# A nanobody against a Cytophagales metallophosphoesterase

The nanobody covered a patch of helices and adjoining loops on a metallophosphoesterase from Cytophagales, where leucines and a proline lay among acidic and other polar side chains. All structures and binding outcomes described here were predicted by computer, not measured.

Target sequence: MNVLTISDLHGRTVWKKANTDAYDRVIFLGDYTDSHVFDDETIYGNLNEVIQCKLRQPDKFVLLIGNHDAQYLHFPYYRCSGFRERAQPELSALLTEHKDLFQIAHQQGNFLFTHAGATHKWLTHFLAETGYNAGEFTPDINLAGLLNEANQQAGSDRNRLFEVGLVRGGSNAFSGPVWADRSETIVDFLTGFQQVVGHTPVSDFTTTGNEAGSITYTDVLQTKTAFYEVIIPD

Starting nanobody (VHH, 117 residues): QWQLVESGGGLVQAGGSLRLSCTASGFTGRNFAMGWYRQTAGNEREWVAFIFLNGSTTYADSVKGRFTISRDNAKNTVYLQMNSLKPEDTAVYYCAALKVSLGLVSWGQGTPVTVSS

Predicted structure:
């Protein structure tokens, strides 16, 4: 299966240069919203065009949630820098009306896609604090499924997804998979998973780890138009 | 294993109405975001209408004001009421069900609709 990933848009329209017809799956890694460059109309219109892609080809497109998107989807919670007060009603309406099209994580084989990446310390904390029973895991339930379920309802389970550690200016012990900085993930990424993430800007696609576990940072759109490709065995 | 079964297709004259139904089975007590798509020979499948878990609906521009999507959660059934039908509405209509949190996208077998002039 040929997979294309598109990192942090922040209102950028360059994703339309991607030849999405050439891929079996196209994964948007989140952060459609907030920009230092683009106006509210551009951000809204670009997000709406991504939503239309999902509606037209629901098998092909996967839409992840980034930290900037969560503050509108779950308004008034999870506010972060760059919040757009004037655009908030329209962005929140667009996201909440289409919330069933968005997810925290996507898993395909041992590949795990999140906005920022999951650490071992955060996952241990998450499983212990949320009441999810690892012993009840079945082949039809995976880590991405657990993370996505936690996002469904307000409460402590959802709050843990959006935890912000000290490196990112928060007060939590560990950052969650929507907030983790590269400095947190590069030393503590999960064993057994090949992770693909955005969130932390990089100049080129960068992978740490090996077949036993790795993490790839793909947020390059600030400086160049490139999209990370991966072939995942069926 | 869960299934989607469409019904209600057929032949109708322009200006007429049809009601399509799509019943999901094999998943007890679970709701999906559900939608309708249509396909004509030699063309890509076209999105028509969607209904989300919260009851919100969205429509393609070509059907706004003529088509209405609705849901009966007790029966796990989604309806597409098609009014003021035009020859351009002739297609095979497919039901889709999405549960992205579980990585699930499923399709029905399709029900043909023919609108004669």
């Amino acid at each position: 299966m040929n997979v294309l990933t598109i990192s942090d848009l922040h209102g950028r329209t360059v994703w339309k240069k991607a030849n999405t017809d050439a891929y079996d799956r196209v994964i948007f890694l989140g952060d459609y919203t907030d920009s230092h460059v683009f106006d509210d109309e551009t951000i809204y219109g670009n997000l709406n065009e991504v939503i239309q892609c999902k509606l037209r080809q629901p098998d092909k497109f996967v839409l992840l949630i980034g930290n900037h998107d969560a503050q509108y989807l779950h308004f008034p919670y999870y506010r972060c820098s760059g919040f757009r007060e004037r655009a908030q009603p329209e962005l929140s309406a667009l996201l909440t009306e289409h919330k069933d099209l968005f997810q925290i994580a996507h898993q395909q084989g041992n590949f795990l896609f999140t906005h920022a990446g999951a650490t071992h310390k955060w996952l241990t904390h998450f499983l212990a604090e949320t009441g999810y029973n690892a012993g009840e895991f079945t082949p039809d339930i995976n880590l991405a499924g657990l993370l996505n379920e936690a996002n469904q309802q307000a409460g402590s389970d959802r709050n843990r997804l959006f935890e912000v550690g000290l490196v990112r200016g928060g007060s939590n012990a560990f950052s969650g998979p929507v907030w983790a900085d590269r400095s947190e993930t590069i030393v503590d990424f999960l064993t057994g998973f090949q992770q693909v993430v955005g969130h932390t800007p990089v100049s080129d696609f960068t992978t740490t780890g090996n077949e036993a576990g790795s993490i790839t940072y793909t947020d390059v759109l600030q400086t160049k138009t490139a999209f990370y490709e991966v072939i995942i065995p069926d | 294993q869960w299934q989607l079964v469409e019904s209600g297709g057929g032949l109708v004259q322009a200006g007429g109405s049809l009601r399509l139904s799509c019943t999901a089975s094999g998943f007890t007590g679970r709701n999906f975001a559900m939608g309708w798509y249509r396909q004509t020979a030699g063309n890509e499948r076209e999105w028509v209408a969607f209904i989300f878990l919260n009851g919100s609906t969205t429509y393609a521009d070509s059907v706004k004001g003529r088509f209405t999507i609705s849901r009966d959660n007790a029966k796990n059934t989604v309806y597409l009421q098609m009014n003021s039908l035009k020859p351009e509405d002739t297609a095979v209509y497919y039901c889709a069900a999405l549960k992205v949190s579980l990585g699930l996208v499923s399709w029905g077998q399709g029900t043909p609709v023919t609108v004669s002039s």

Numbering runs sequentially along each chain and follows no antibody scheme. In the starting model, the binder's framework residues Y37, W47 and W107 lay against the target stretch from L55 to D59. CDR1 met target D100, CDR2 covered target L55, H98, D100 and L101, and CDR3 reached target P58, D59, L101, Q103 and N148. Each step compared one replacement with the parent sequence, meaning the best design up to that point.

## 1. V100P

V100P, in CDR3, was computed to be strongly unfavorable. The valine had rested against target L101 and Q103, whereas the proline variant could not be placed reliably on the target. Proline removes valine's branched shape and restricts the backbone, and either change may have spoiled the fit of the loop.

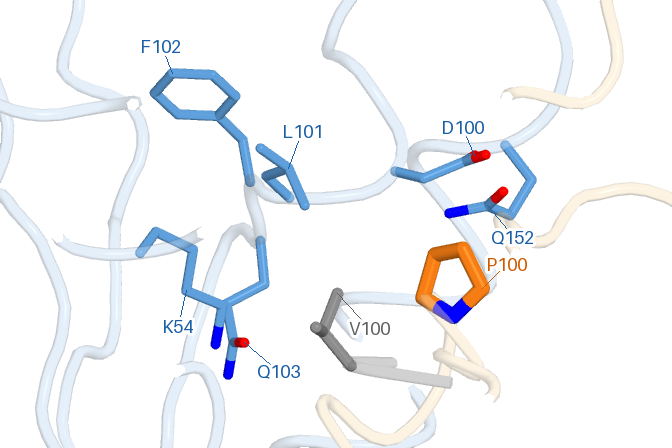
V100P near target D100, L101 and Q103, with the old side chain in gray, the new one in orange and target residues in blue. Each close-up shows one of several predicted models, with close polar atoms joined by dashes; some don't hold up in repeat predictions, and the text doesn't count them.

## 2. N54P

The CDR2 replacement N54P was also computed to be highly unfavorable. The asparagine had only grazed target T96, yet with proline the binding arrangement became uncertain. So light a contact hardly explained the loss, and the loop may have needed a backbone shape that proline could not adopt.

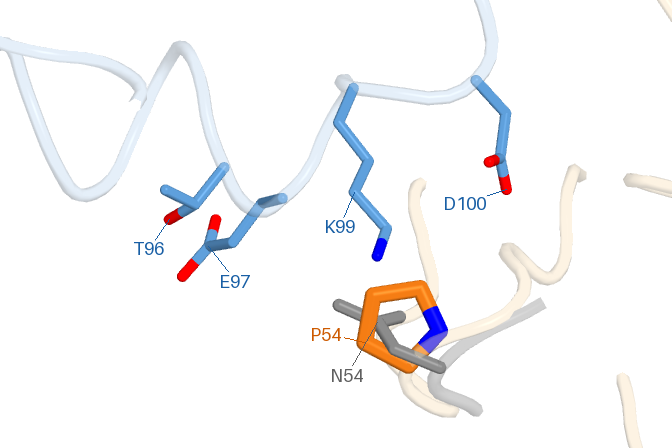
N54P beside target T96, E97, K99 and D100.

## 3. S101R

S101R was computed to be unfavorable by a wide margin. The backbone of this CDR3 serine had formed a hydrogen bond with target N148, and the variant gave no dependable model of the complex. Arginine has the same backbone groups, so the difficulty may have been fitting a long, charged side chain so close to the target helix.

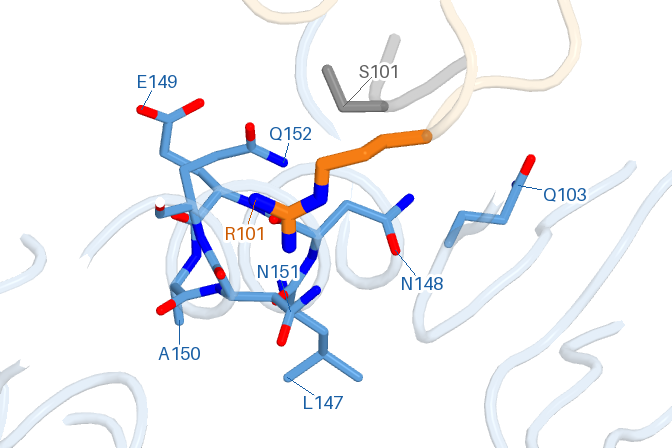
S101R overlaid on the parent's pose, near target Q103, N148, E149 and Q152.

## 4. V105S

V105S, further along CDR3, was computed to be favorable and entered the parent sequence. Valine had leaned against target P58 and D59, and serine traded that packing for a hydrogen bond to D59. A hydroxyl was probably a better neighbor for the carboxylate than a nonpolar group, while binder L98 and W107 remained to cover the proline.

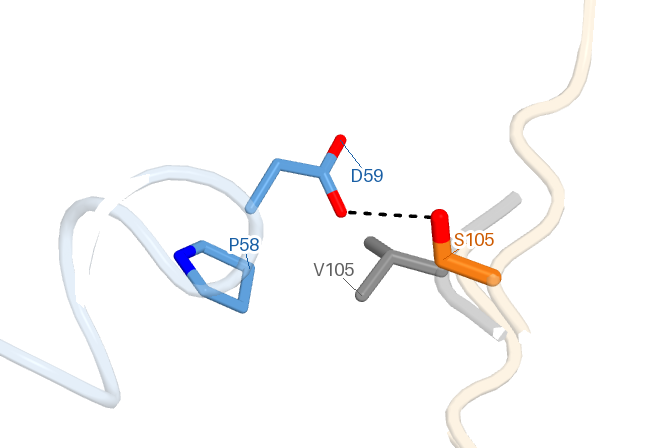
V105S next to target P58 and D59.

## 5. V100P

On the parent carrying V105S, V100P was again computed to be very unfavorable. Proline kept the backbone hydrogen bond to target Q103 that valine made in this parent, but lost the packing against target L101 and Q103. Elsewhere, binder S56 settled against target E97. The result suggested that the backbone bond could not stand in for the fit of the valine side chain.

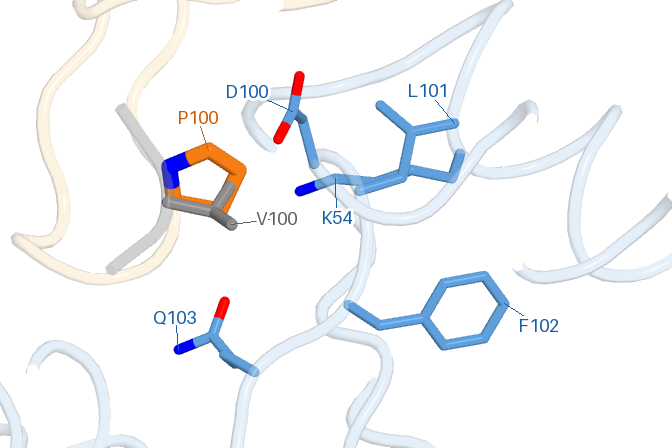
V100P with target L101, F102 and Q103.

## 6. S56F

The replacement S56F in CDR2 was computed to be favorable, and it was carried forward with V105S. Serine had scarcely reached target E97, whereas phenylalanine lay against both E97 and H98 of the target. Binder N54 also gained a hydrogen bond to the backbone of target T96. The ring probably covered helix surface that serine had left exposed, and it may have steadied the rest of the loop.

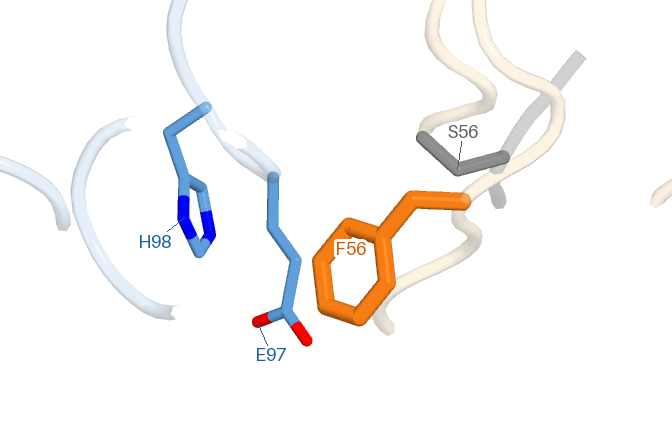
S56F alongside target E97 and H98.

## 7. F52T

F52T was computed to be strongly unfavorable. This CDR2 phenylalanine had spanned target H98, D100 and L101, but threonine only brushed target E97 and D100. Binder N54 lost its bond to target T96, and binder F56 lost contact with target H98. New packing of binder F50 against target L101 and binder S101 against target N148 did not compensate. The large ring appeared both to supply contact and to position its neighbors.

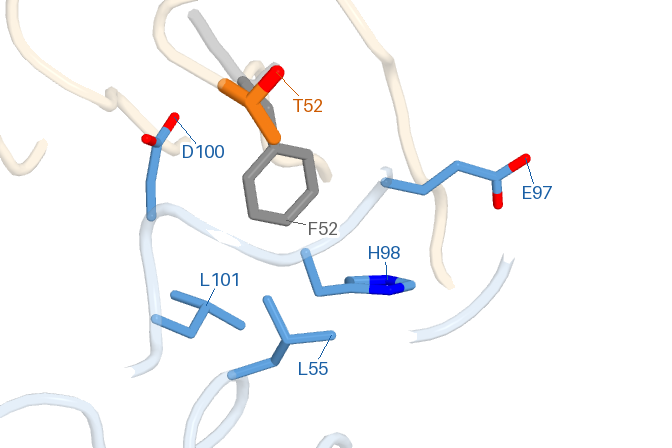
F52T among target E97, H98, D100 and L101.

## 8. V100P

With V105S/S56F in place, V100P was still computed to be highly unfavorable. Valine's contacts with target L101 and Q103 gave way to a complex whose geometry was uncertain. The improvement in CDR2 had evidently not made this CDR3 position tolerant of proline.

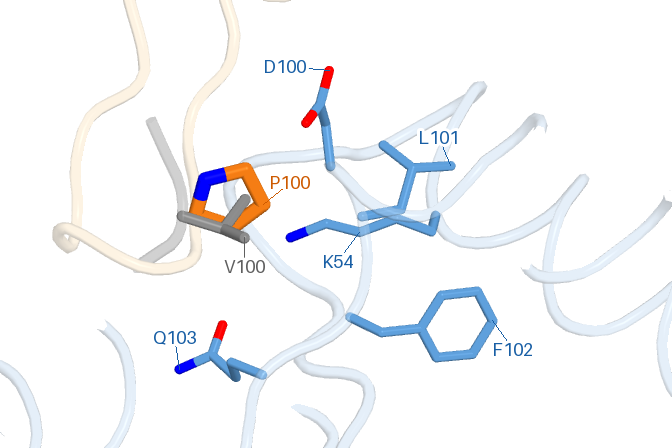
V100P near target K54, D100, L101 and Q103.

## 9. L53T

L53T, in CDR2, was computed to be favorable, making the parent sequence L53T/S56F/V105S. Leucine had sat against target D100 and formed a backbone hydrogen bond with it. Threonine preserved these contacts and added a side-chain hydrogen bond to the same aspartate. As in step 4, the likely benefit came from placing a hydroxyl beside a carboxylate that had faced a nonpolar side chain.

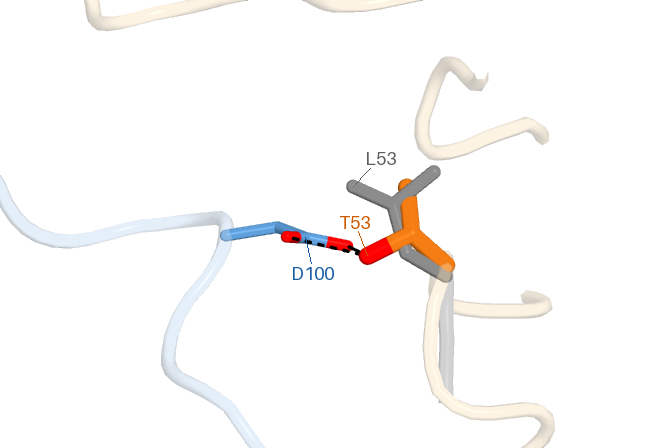
L53T beside target D100.

## 10. G103N

In CDR3, G103N was computed to be very unfavorable. Neither glycine nor asparagine made a persistent contact with the target, but the binder shifted its position. Direct contacts did not explain the result. Glycine may have permitted a bend in the loop that was harder to make with a side chain present.

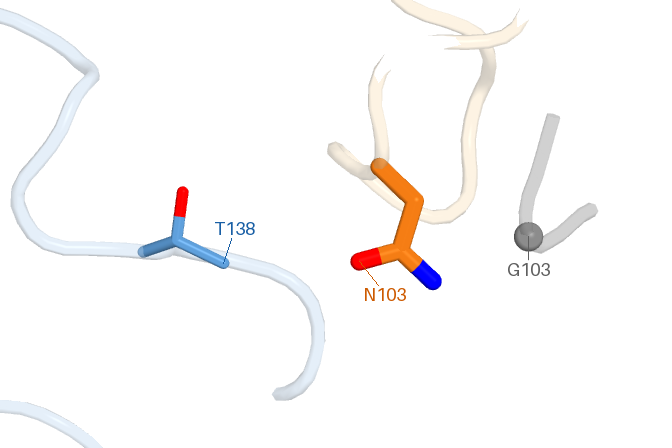
G103N and target T138, with the parent binder overlaid on the new pose.

## 11. V100W

V100W was computed to be unfavorable by a large margin. Valine had nestled against target L101, while tryptophan lost that contact and only skimmed target D100 and Q103. Although hydrophobic, the indole was probably too large for the space. Together with the proline results, this pointed to a need for valine's compact, branched shape.

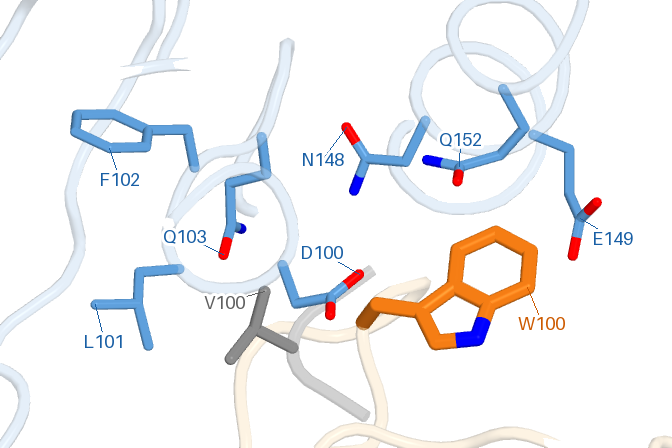
V100W with target D100, L101, Q103 and N148.

## 12. A33N

The CDR1 replacement A33N was computed to be unfavorable. Asparagine kept alanine's contact with target D100 and added a hydrogen bond to it. However, binder F52 and T53 no longer rested against that aspartate, and T53 lost its backbone bond to it. Binder Y37 gained contact with target R56, while binder E44 came close to the similarly charged target D21. The new hydrogen bond seemed to cost more in disturbed neighbors than it returned.

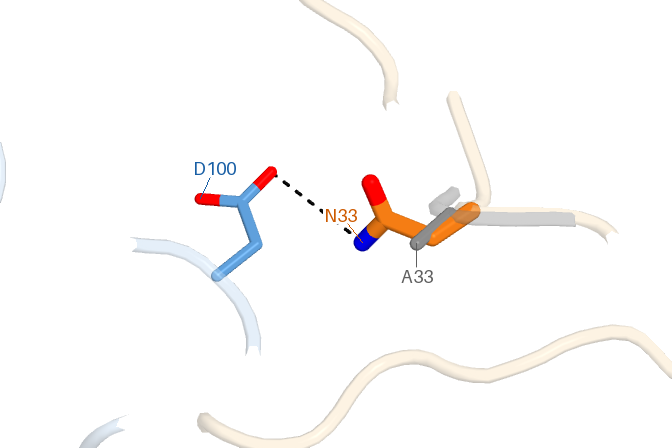
A33N next to target D100.

## 13. N54R

N54R was computed to be strongly unfavorable. In this parent the asparagine formed a hydrogen bond with the backbone of target T96, and with arginine no trustworthy placement emerged. Losing that bond may have contributed, but proline had fared badly before the bond appeared. Asparagine may therefore also have supported the shape of the CDR2 turn.

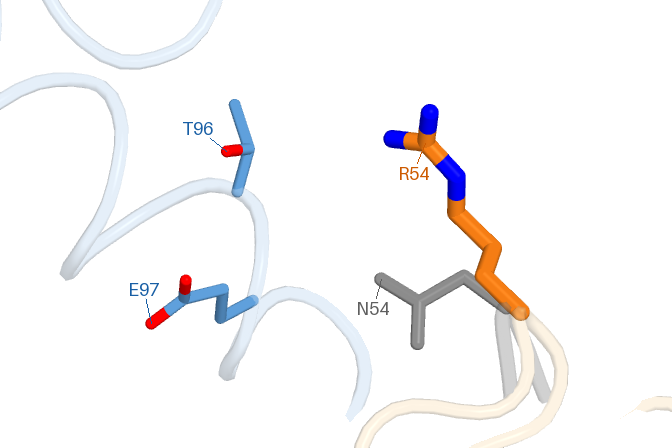
N54R superimposed on the parent's pose, near target T96 and E97.

## 14. A33V

A33V was computed to be roughly neutral, and the parent sequence kept alanine. Valine lay against target D100 just as alanine had. The position apparently had room for a slightly larger nonpolar group, without the rearrangement seen with asparagine, but drew no benefit from it.

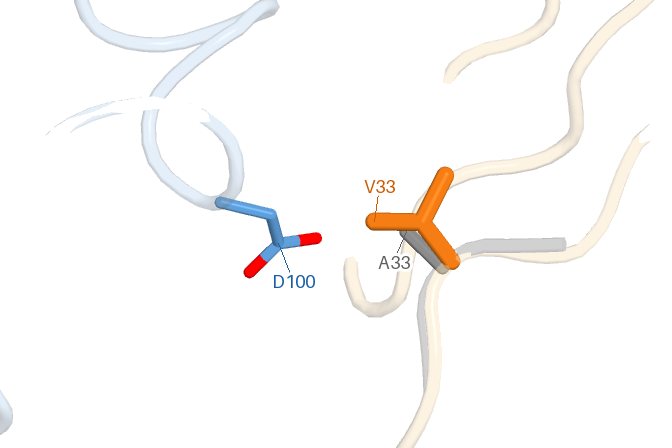
A33V beside target D100.

## 15. L98I

L98I, in CDR3, was computed to be unfavorable. Leucine had pressed against target P58, whereas isoleucine made only glancing contact with target P58 and L101. The two side chains are the same size, so moving the branch closer to the backbone probably weakened the fit against the proline ring.

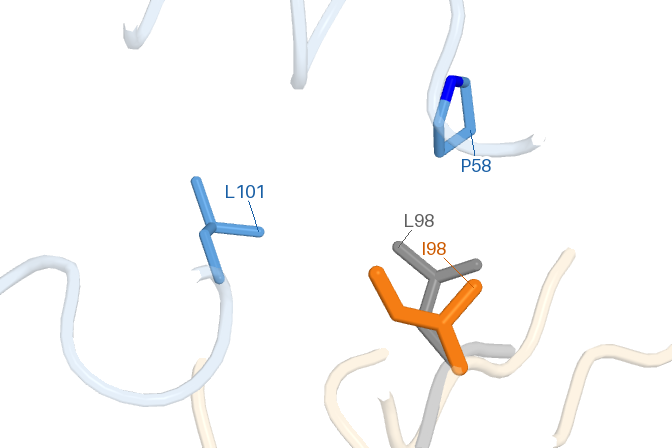
L98I with target P58 and L101.

## 16. F52K

F52K was computed to be highly unfavorable. The phenylalanine had covered target H98, D100 and L101, and the lysine variant could not be positioned with any certainty. Lysine might in principle pair with the aspartate, but like threonine it lacks a broad, flat nonpolar face, which this site appeared to require.

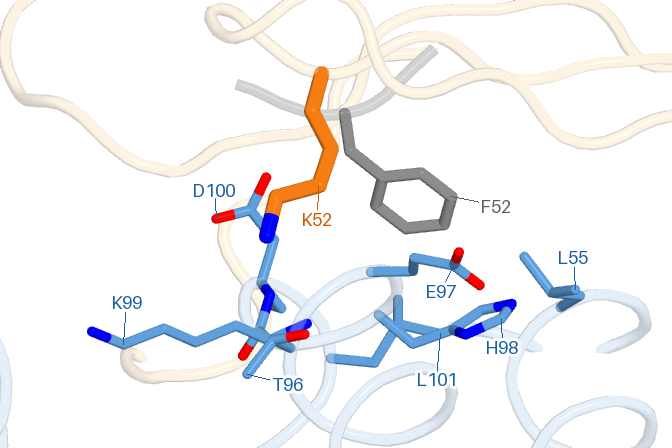
F52K overlaid on the parent's pose, among target L55, H98, D100 and L101.

## The resulting design

The best design overall carried L53T/S56F/V105S. It was computed to be far more favorable than the starting nanobody, and its interface was predicted with confidence.

Final sequence: QWQLVESGGGLVQAGGSLRLSCTASGFTGRNFAMGWYRQTAGNEREWVAFIFTNGFTTYADSVKGRFTISRDNAKNTVYLQMNSLKPEDTAVYYCAALKVSLGLSSWGQGTPVTVSS

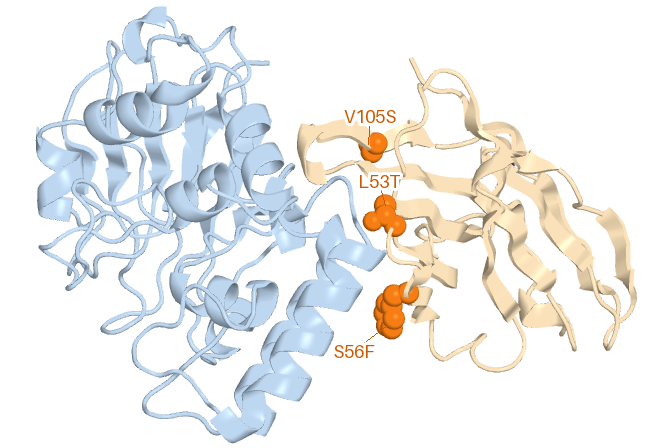
The whole final complex, with the target in pale blue, the binder in pale orange and the side chains of L53T/S56F/V105S as orange spheres.

## What this target wanted from a binder

The predictions favored closely fitted nonpolar side chains at the core of the interface: aromatic binder F52 over target H98, D100 and L101, compact binder V100 against target L101, and binder L98 against target P58. Binder Y37, W47, F50 and W107 covered target L55, P58 and D59, although no step tested them.

Around that core, the predictions favored small hydroxyl side chains facing the aspartates, with binder T53 at target D100 and binder S105 at target D59. They also favored an aromatic ring at binder position 56, over target E97 and H98. Binder position 33 accepted either alanine or valine.

The changes to avoid in the binder, by the same predictions, were loss of the ring at 52, proline or arginine in place of N54, proline or tryptophan in place of V100, arginine in place of S101, and isoleucine in place of L98. Binder G103 was best left alone despite its lack of steady contact. An added hydrogen bond to target D100 was favored when it preserved the surrounding contacts, as with L53T, and disfavored when it displaced them, as with A33N.